Student: What surface does this 64-residue minibinder cover on its target, a heat-shock protein from Elizabethkingia?

Target sequence: MKRILPVITLMVLMMSTTGCTTTQNLNTGLQRKWMLISMKEFSKDELMHAQAAVDLTSKDGKVSGYTAFMGCNNLSFRLNEKTGNKVSVSRVSGTKMFCPNHLDLENQFISLFPTMNSYSVEGHFLTLTNNNGDKMKFVAADWD

Starting binder: QPPGIFNVGNDHFGEITKDDLLFLRILTIIYKLLRKKGFTEEEINRIFSNKAFQRLVKEIVKLL

Predicted starting complex, target first:
């Protein structure tokens, strides 16, 4: 498994002879709805009560446009997969309401999420990390 | 979806800027303080809905 990277790199290079980007559609393991279970100082109970989620499922044929919810606003963003389990996350757009529910949760998500640049999927769990060592942990909403 | 109190920007949807986040964070701090001081949700909504109050907070954000 540690030697799969050289083979994938060679195949990607051969497939990209036309000058296309190395960014593709999200792999199917990543294209799920993800319930947030760990971020910063927020308890799992707070996150579950807010129904905090990031939805990476494709909608209307969009390849990079996705949604999130942290207890208040309807949020949207772009996310692109890069080689070597890297990601690029855009700044967040959304409605701009003040809600007393789940104070600080949404604001900290909007600040932190765009800094995420690496991911790991282990079964039904997604972990995002950034260069500062911050982590966001999720569980698949469709895990039965 | 839980209800919001009010819209805080001039636009209803768009990129959430650093200034938008700072504005919302200031409101969160003031909300927590007013609740600790015994203000009701209705009293806080009246304060936060006041246009002069909103303009003051926006001006503070511009200075930070």
């Amino acid at each position: 498994m540690k030697r799969i990277l050289p083979v994938i790199t060679l195949m990607v290079l051969m497939m990209s002879t036309t000058g296309c980007t190395t960014t593709q559609n999200l792999n199917t393991g990543l294209q799920r709805k993800w319930m947030l279970i760990s971020m910063k100082e927020f308890s799992k109970d707070e996150l579950m009560h807010a129904q905090a989620a990031v939805d990476l499922t494709s909608k209307d044929g969009k390849v990079s446009g996705y949604t999130a919810f942290m207890g208040c606003n309807n949020l949207s963003f772009r996310l692109n997969e890069k080689t070597g389990n890297k990601v690029s996350v855009s700044r967040v757009s959304g409605t701009k309401m003040f809600c007393p529910n789940h104070l600080d949760l949404e604001n900290q998500f909007i600040s932190l999420f765009p800094t995420m640049n690496s991911y790991s999927v282990e079964g039904h769990f997604l972990t995002l990390t950034n260069n500062n060592g911050d982590k966001m942990k999720f569980v698949a909403a469709d895990w039965d | 979806q839980p209800p919001g109190i009010f819209n805080v920007g001039n636009d209803h949807f768009g990129e959430i800027t650093k200034d938008d986040l700072l504005f919302l964070r200031i409101l969160t701090i003031i909300y927590k303080l007013l609740r600790k001081k015994g203000f009701t949700e209705e009293e806080i909504n009246r304060i936060f809905s006041n246009k002069a109050f909103q303009r003051l907070v926006k001006e503070i954000v511009k200075l930070l």

Tutor: Mainly a long target loop, from Arg91 through Phe98 to Asp104, and the adjoining helix bearing Asn107 and Ile110. A binder loop runs alongside, pairing backbone to backbone, while the binder's first helix covers the hydrophobic side chains. All structures and binding effects here are predictions, as none of these binders has been made or assayed.

Student: What does Ile16→Glu/Arg25→Phe do to the binder?

Tutor: It is predicted to weaken binding greatly. Ile16 originally rests against target Ser93 and Ile110, while Arg25 hardly reaches the target. The mutant cannot be placed reliably. Burying a charge beside Ile110 could be costly, though either mutation may be responsible.

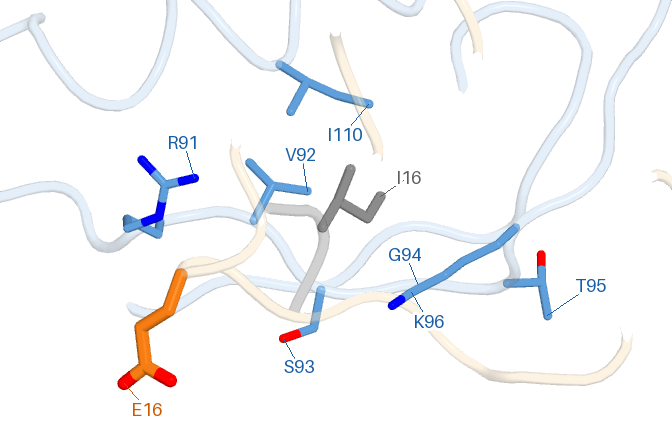
Ile16→Glu is overlaid on the earlier pose near target Ser93 and Ile110, with the old side chain gray, the new one orange and target residues blue. These views use one predicted model apiece and draw its polar contacts as dashes; the text follows the consensus of the predictions, so the two can differ.

Student: And Phe13→Asn/Gly14→His?

Tutor: This is expected to reduce affinity. Asn13 gains a hydrogen bond to target Ser76 but loses the ring's contact with Gly94, while His14 keeps the existing backbone bond. A polar contact may be poor compensation for the ring.

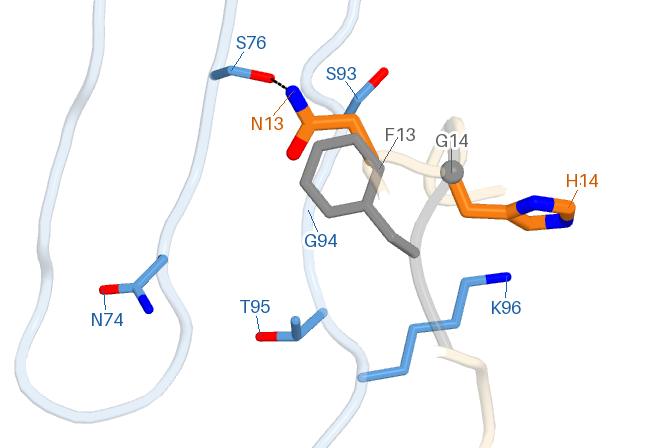
Phe13→Asn/Gly14→His is shown with target Ser76, Ser93 and Gly94.

Student: How about Gly4→Phe/Asn7→Glu?

Tutor: The pair is predicted to be neutral. Phe4 reaches target Phe98 and Pro100, and Glu7 stays peripheral. The added contact brings no evident benefit.

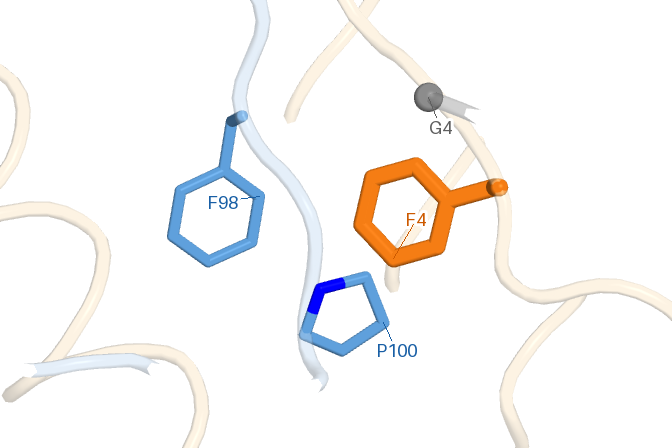
Gly4→Phe appears by target Phe98 and Pro100, with the old binder overlaid on the new pose.

Student: What comes of Pro3→Lys/Gly14→Ser?

Tutor: It is predicted to strengthen binding and becomes the running best. Ser14 retains the backbone bond to target Gly94 and adds a hydrogen bond to Lys96. Lys3 makes no lasting contact, so the small polar serine is the likelier contributor, though it is never changed in alone.

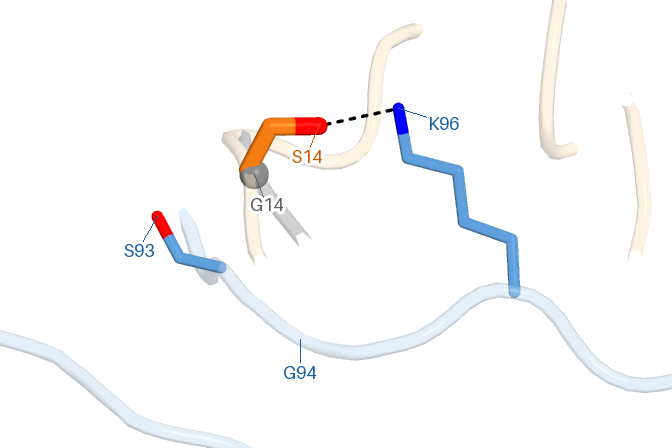
Gly14→Ser is shown beside target Gly94 and Lys96.

Student: And Gln1→Leu/Lys32→Leu on top of that?

Tutor: These mutations are expected to enhance affinity, and both carry forward. Leu32, in the first helix, gives up a salt bridge to target Asp104 but stays against Leu103, and Leu1 grazes Met97. Binder Asn10 and Leu21 also gain contacts. Leu103 may prefer a nonpolar neighbour, but the credit cannot be divided.

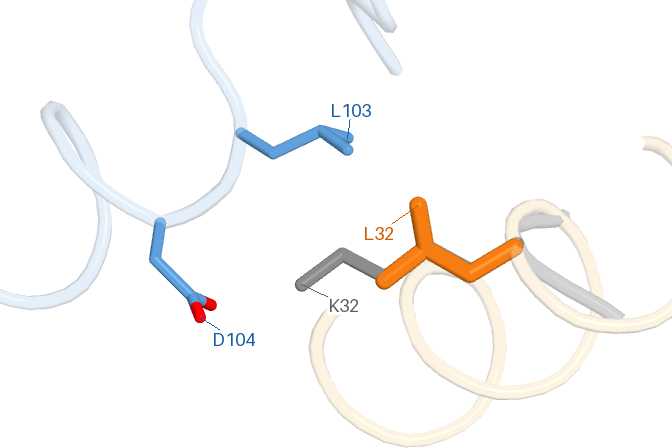
Lys32→Leu is drawn with target Leu103 and Asp104.

Student: What about Ile16→Trp/Thr28→Leu?

Tutor: Predicted affinity is essentially unchanged, so the running best stands. Trp16 hydrogen-bonds to the backbone of target Thr95, and Leu28 extends to Phe98 and Pro100. However, binder Tyr31 and Leu32 lose touch with target Leu103, perhaps cancelling the gains.

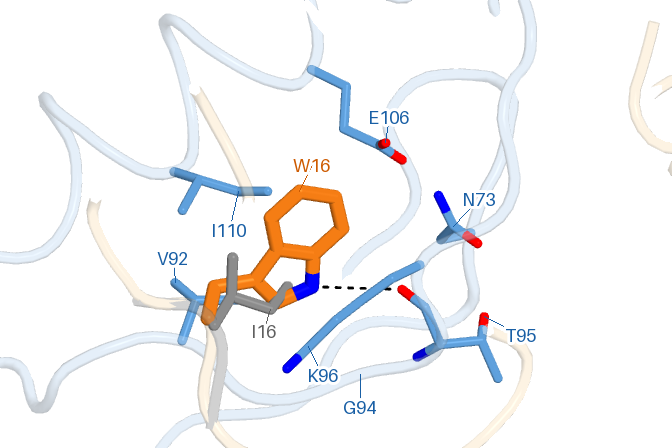
Ile16→Trp sits among target Val92, Thr95, Lys96 and Ile110.

Student: And His12→Arg/Phe13→Ile?

Tutor: This mutant is predicted to be neutral. Position 12 remains marginal, and Ile13 keeps target Gly94 while losing Ser76 and Ser93. The ring therefore seems replaceable, at least here.

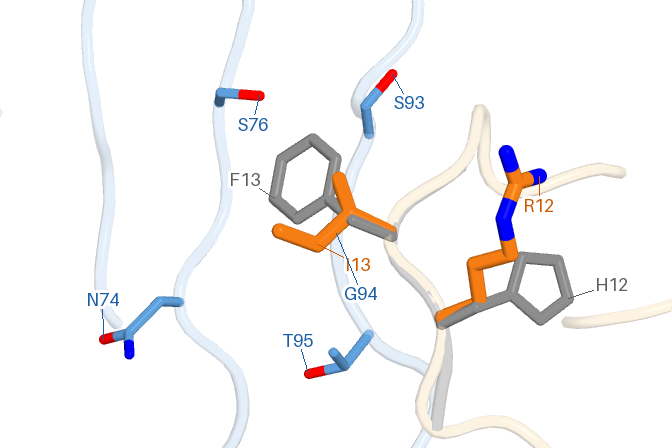
His12→Arg/Phe13→Ile appears near target Ser93, Gly94 and Thr95.

Student: How does Phe13→Leu/Leu21→Glu fare?

Tutor: It is predicted to be deleterious. Leu13 keeps only target Gly94, like the tolerated isoleucine, which casts suspicion on Glu21. That residue brings a charge beside target Ile110 and pairs with Arg91, while binder Glu15 loses its own bridge to that arginine.

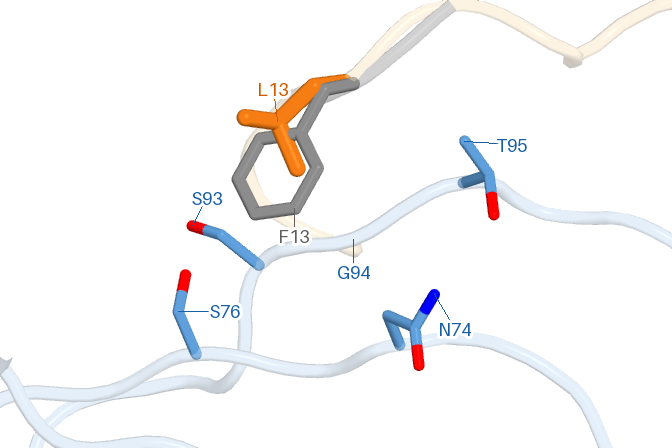
Phe13→Leu is shown with target Ser76, Ser93 and Gly94.

Student: What of Phe13→His/Ser14→Leu?

Tutor: Binding is predicted to weaken sharply. No dependable pose emerges, so the new contacts are unknown. Leucine lacks serine's hydroxyl for bonding to target Lys96 and might crowd the backbone pairing, but His13 could also contribute.

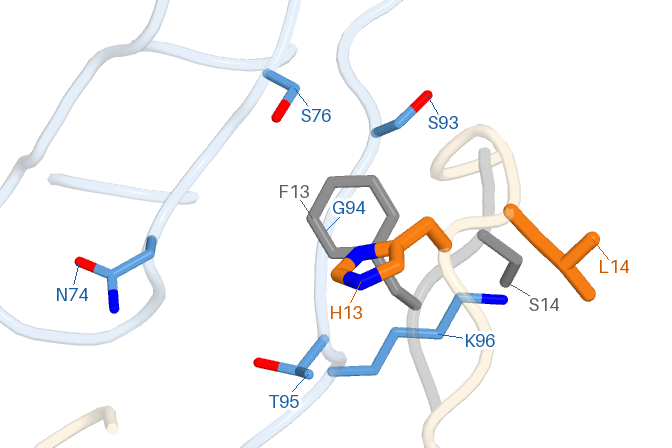
Phe13→His/Ser14→Leu is drawn with target Ser93, Gly94 and Lys96.

Student: And Ile5→Trp/Val8→Ile?

Tutor: Affinity is expected to stay about level. Position 5 trades target Met97 and Cys99 for Phe98 and Pro100. Ile8 gains a backbone bond to target Lys96 as binder Asn10 loses its own, suggesting an even exchange.

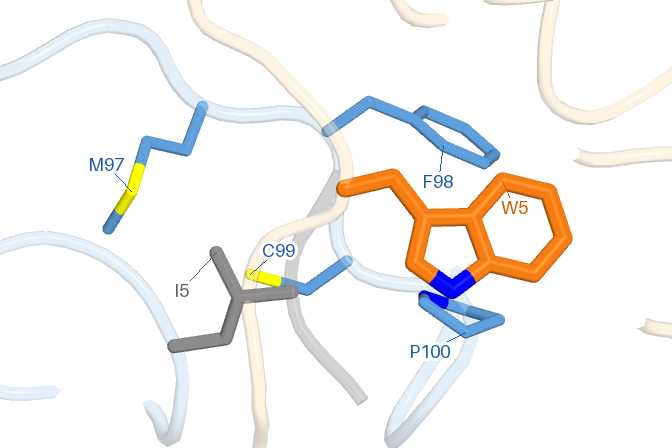
Ile5→Trp lies along target Met97, Phe98, Cys99 and Pro100.

Student: What happens with Leu27→Phe/Tyr31→Met?

Tutor: They are expected to reduce affinity. Both helix positions keep their target partners, Phe98 for 27 and Phe98, Pro100 and Leu103 for 31, while the binder loop's contacts shift. The fit may be poorer, but the contacts offer no clear explanation.

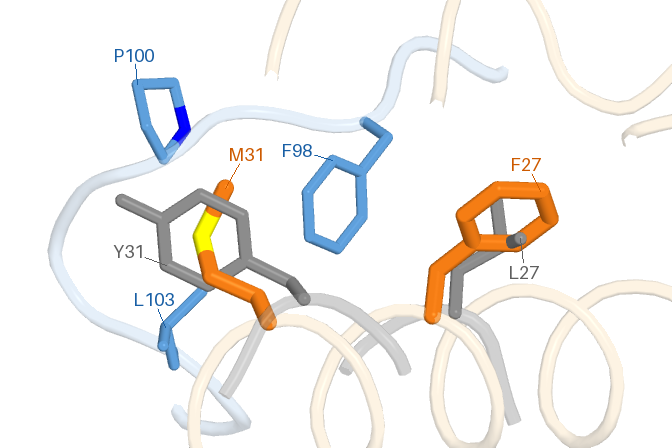
Leu27→Phe/Tyr31→Met faces target Phe98, Pro100 and Leu103.

Student: And Phe13→Met/Leu24→Tyr?

Tutor: The prediction is weaker binding. Met13 exchanges target Ser76 and Ser93 for Asn74 and Thr95, and position 24 leaves Phe98 for Lys96. Losing leucine's hydrophobic contact with Phe98 is one plausible cost.

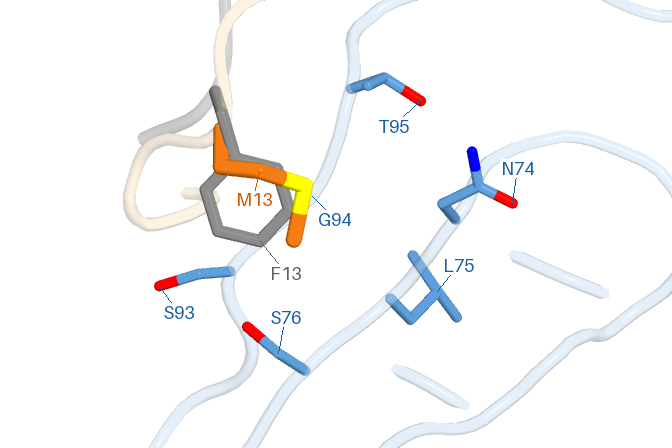
Phe13→Met appears beside target Asn74, Gly94 and Thr95.

Student: How about Ile5→Thr/Ile16→Leu?

Tutor: This pair is predicted to be deleterious. Thr5 still touches target Met97 and Cys99, with less nonpolar surface, and Leu16 swaps contact with Gly94 for Val92. Such modest differences leave the cause uncertain.

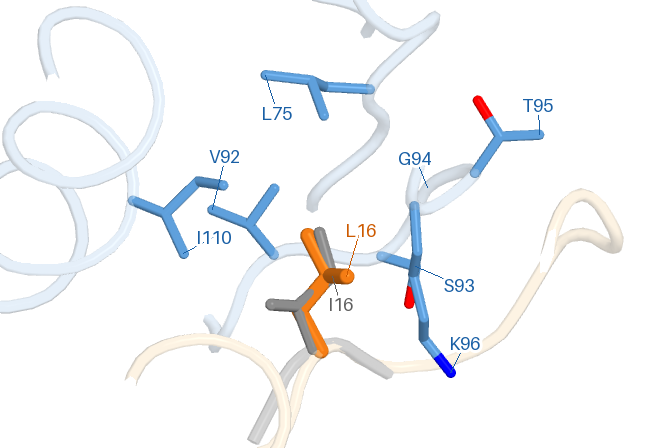
Ile16→Leu is shown among target Val92, Gly94 and Ile110.

Student: What does Asp11→Pro/Ile16→Tyr do?

Tutor: It is predicted to be beneficial, giving a new running best. Tyr16 preserves the backbone bond to target Val92, reaches Leu75 and hydrogen-bonds to the Thr95 backbone. Its ring and hydroxyl seem suited to a site mixing hydrophobic side chains with exposed backbone. Where Asp11 scarcely met the target, Pro11 leans on Met97 and may stiffen the binder loop. Either mutation could supply the gain.

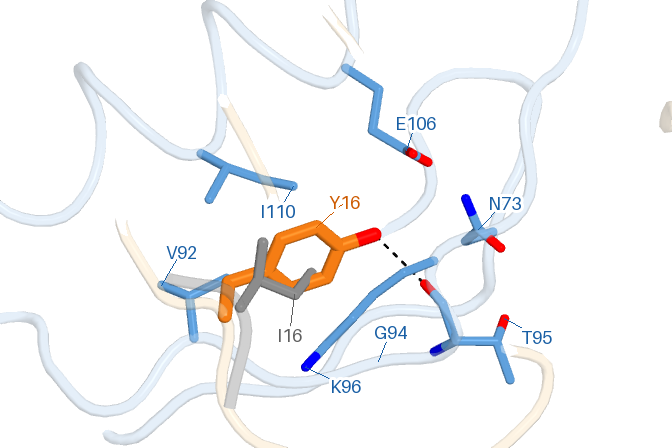
Ile16→Tyr is drawn with target Val92, Thr95, Lys96 and Ile110.

Student: And Gly4→Val/Pro11→Lys?

Tutor: This is expected to reduce affinity substantially. Val4 meets target Pro100, but Lys11 loses Met97, and binder Val8 and Asn10 lose their backbone bonds to target Phe98 and Lys96. Since position 4 accepts phenylalanine in an earlier mutant, removing proline may be what unsettles the loop, although branched valine could too.

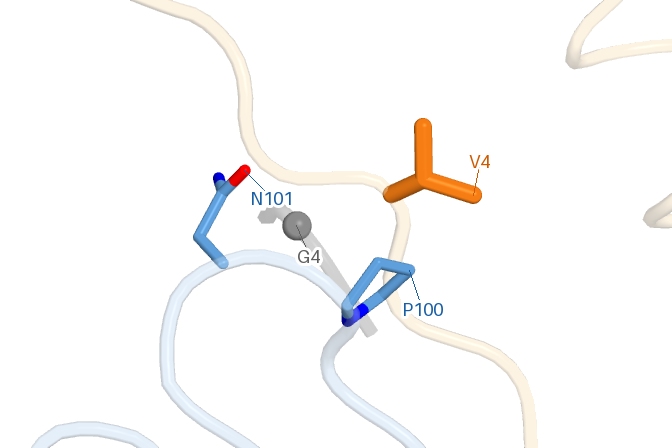
Gly4→Val appears near target Pro100 and Asn101.

Student: What about Glu15→Tyr/Leu21→Val?

Tutor: The mutant is predicted to weaken binding. Tyr15 still lies against target Arg91 but cannot form the salt bridge, and the shorter Val21 no longer reaches Ile110. Both losses may matter.

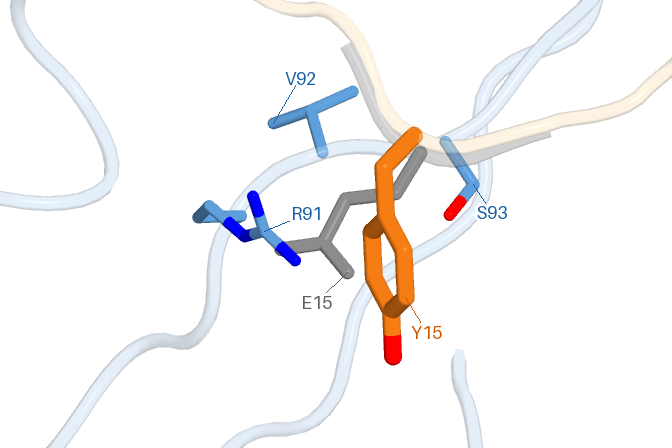
Glu15→Tyr is shown with target Arg91, Val92 and Ser93.

Student: Which design ranks highest overall?

Tutor: The one carrying Gln1→Leu/Pro3→Lys/Asp11→Pro/Gly14→Ser/Ile16→Tyr/Lys32→Leu. It is predicted to bind far more strongly than the start, with a confidently modelled interface.

Its sequence: LPKGIFNVGNPHFSEYTKDDLLFLRILTIIYLLLRKKGFTEEEINRIFSNKAFQRLVKEIVKLL

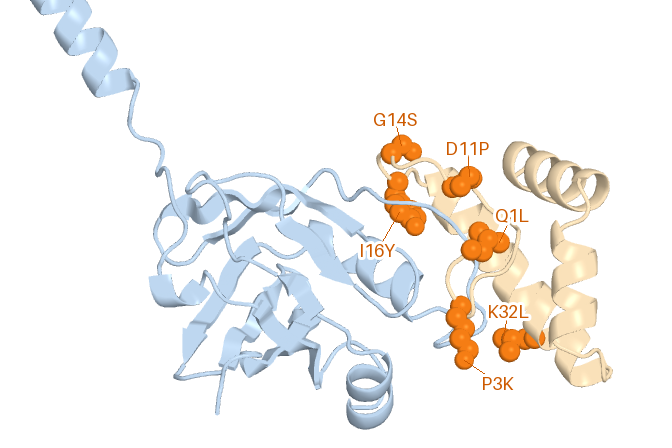
The whole final complex has the target in pale blue and the binder in pale orange, with side chains that differ from the start as orange spheres.

Student: So what does this target want from a binder?

Tutor: The predictions favor a binder loop whose backbone pairs with target Val92, Gly94, Lys96 and Phe98. Along it, they favor proline at 11, a hydrophobic residue such as phenylalanine or isoleucine at 13, serine at 14, glutamate at 15 facing target Arg91, and tyrosine at 16. On the binder helix, Leu21 covers target Ile110, while Leu24, Leu27, Tyr31 and Leu32 cover the patch of Phe98, Pro100 and Leu103.

Because the mutations come in pairs, individual preferences remain inferences. The predictions argue against negative charge at 16 or 21, bulky residues at 14, a shorter side chain at 21, and changes that undo the backbone pairing. Extra bulk near target Phe98 and Pro100 brings no predicted gain in these mutants.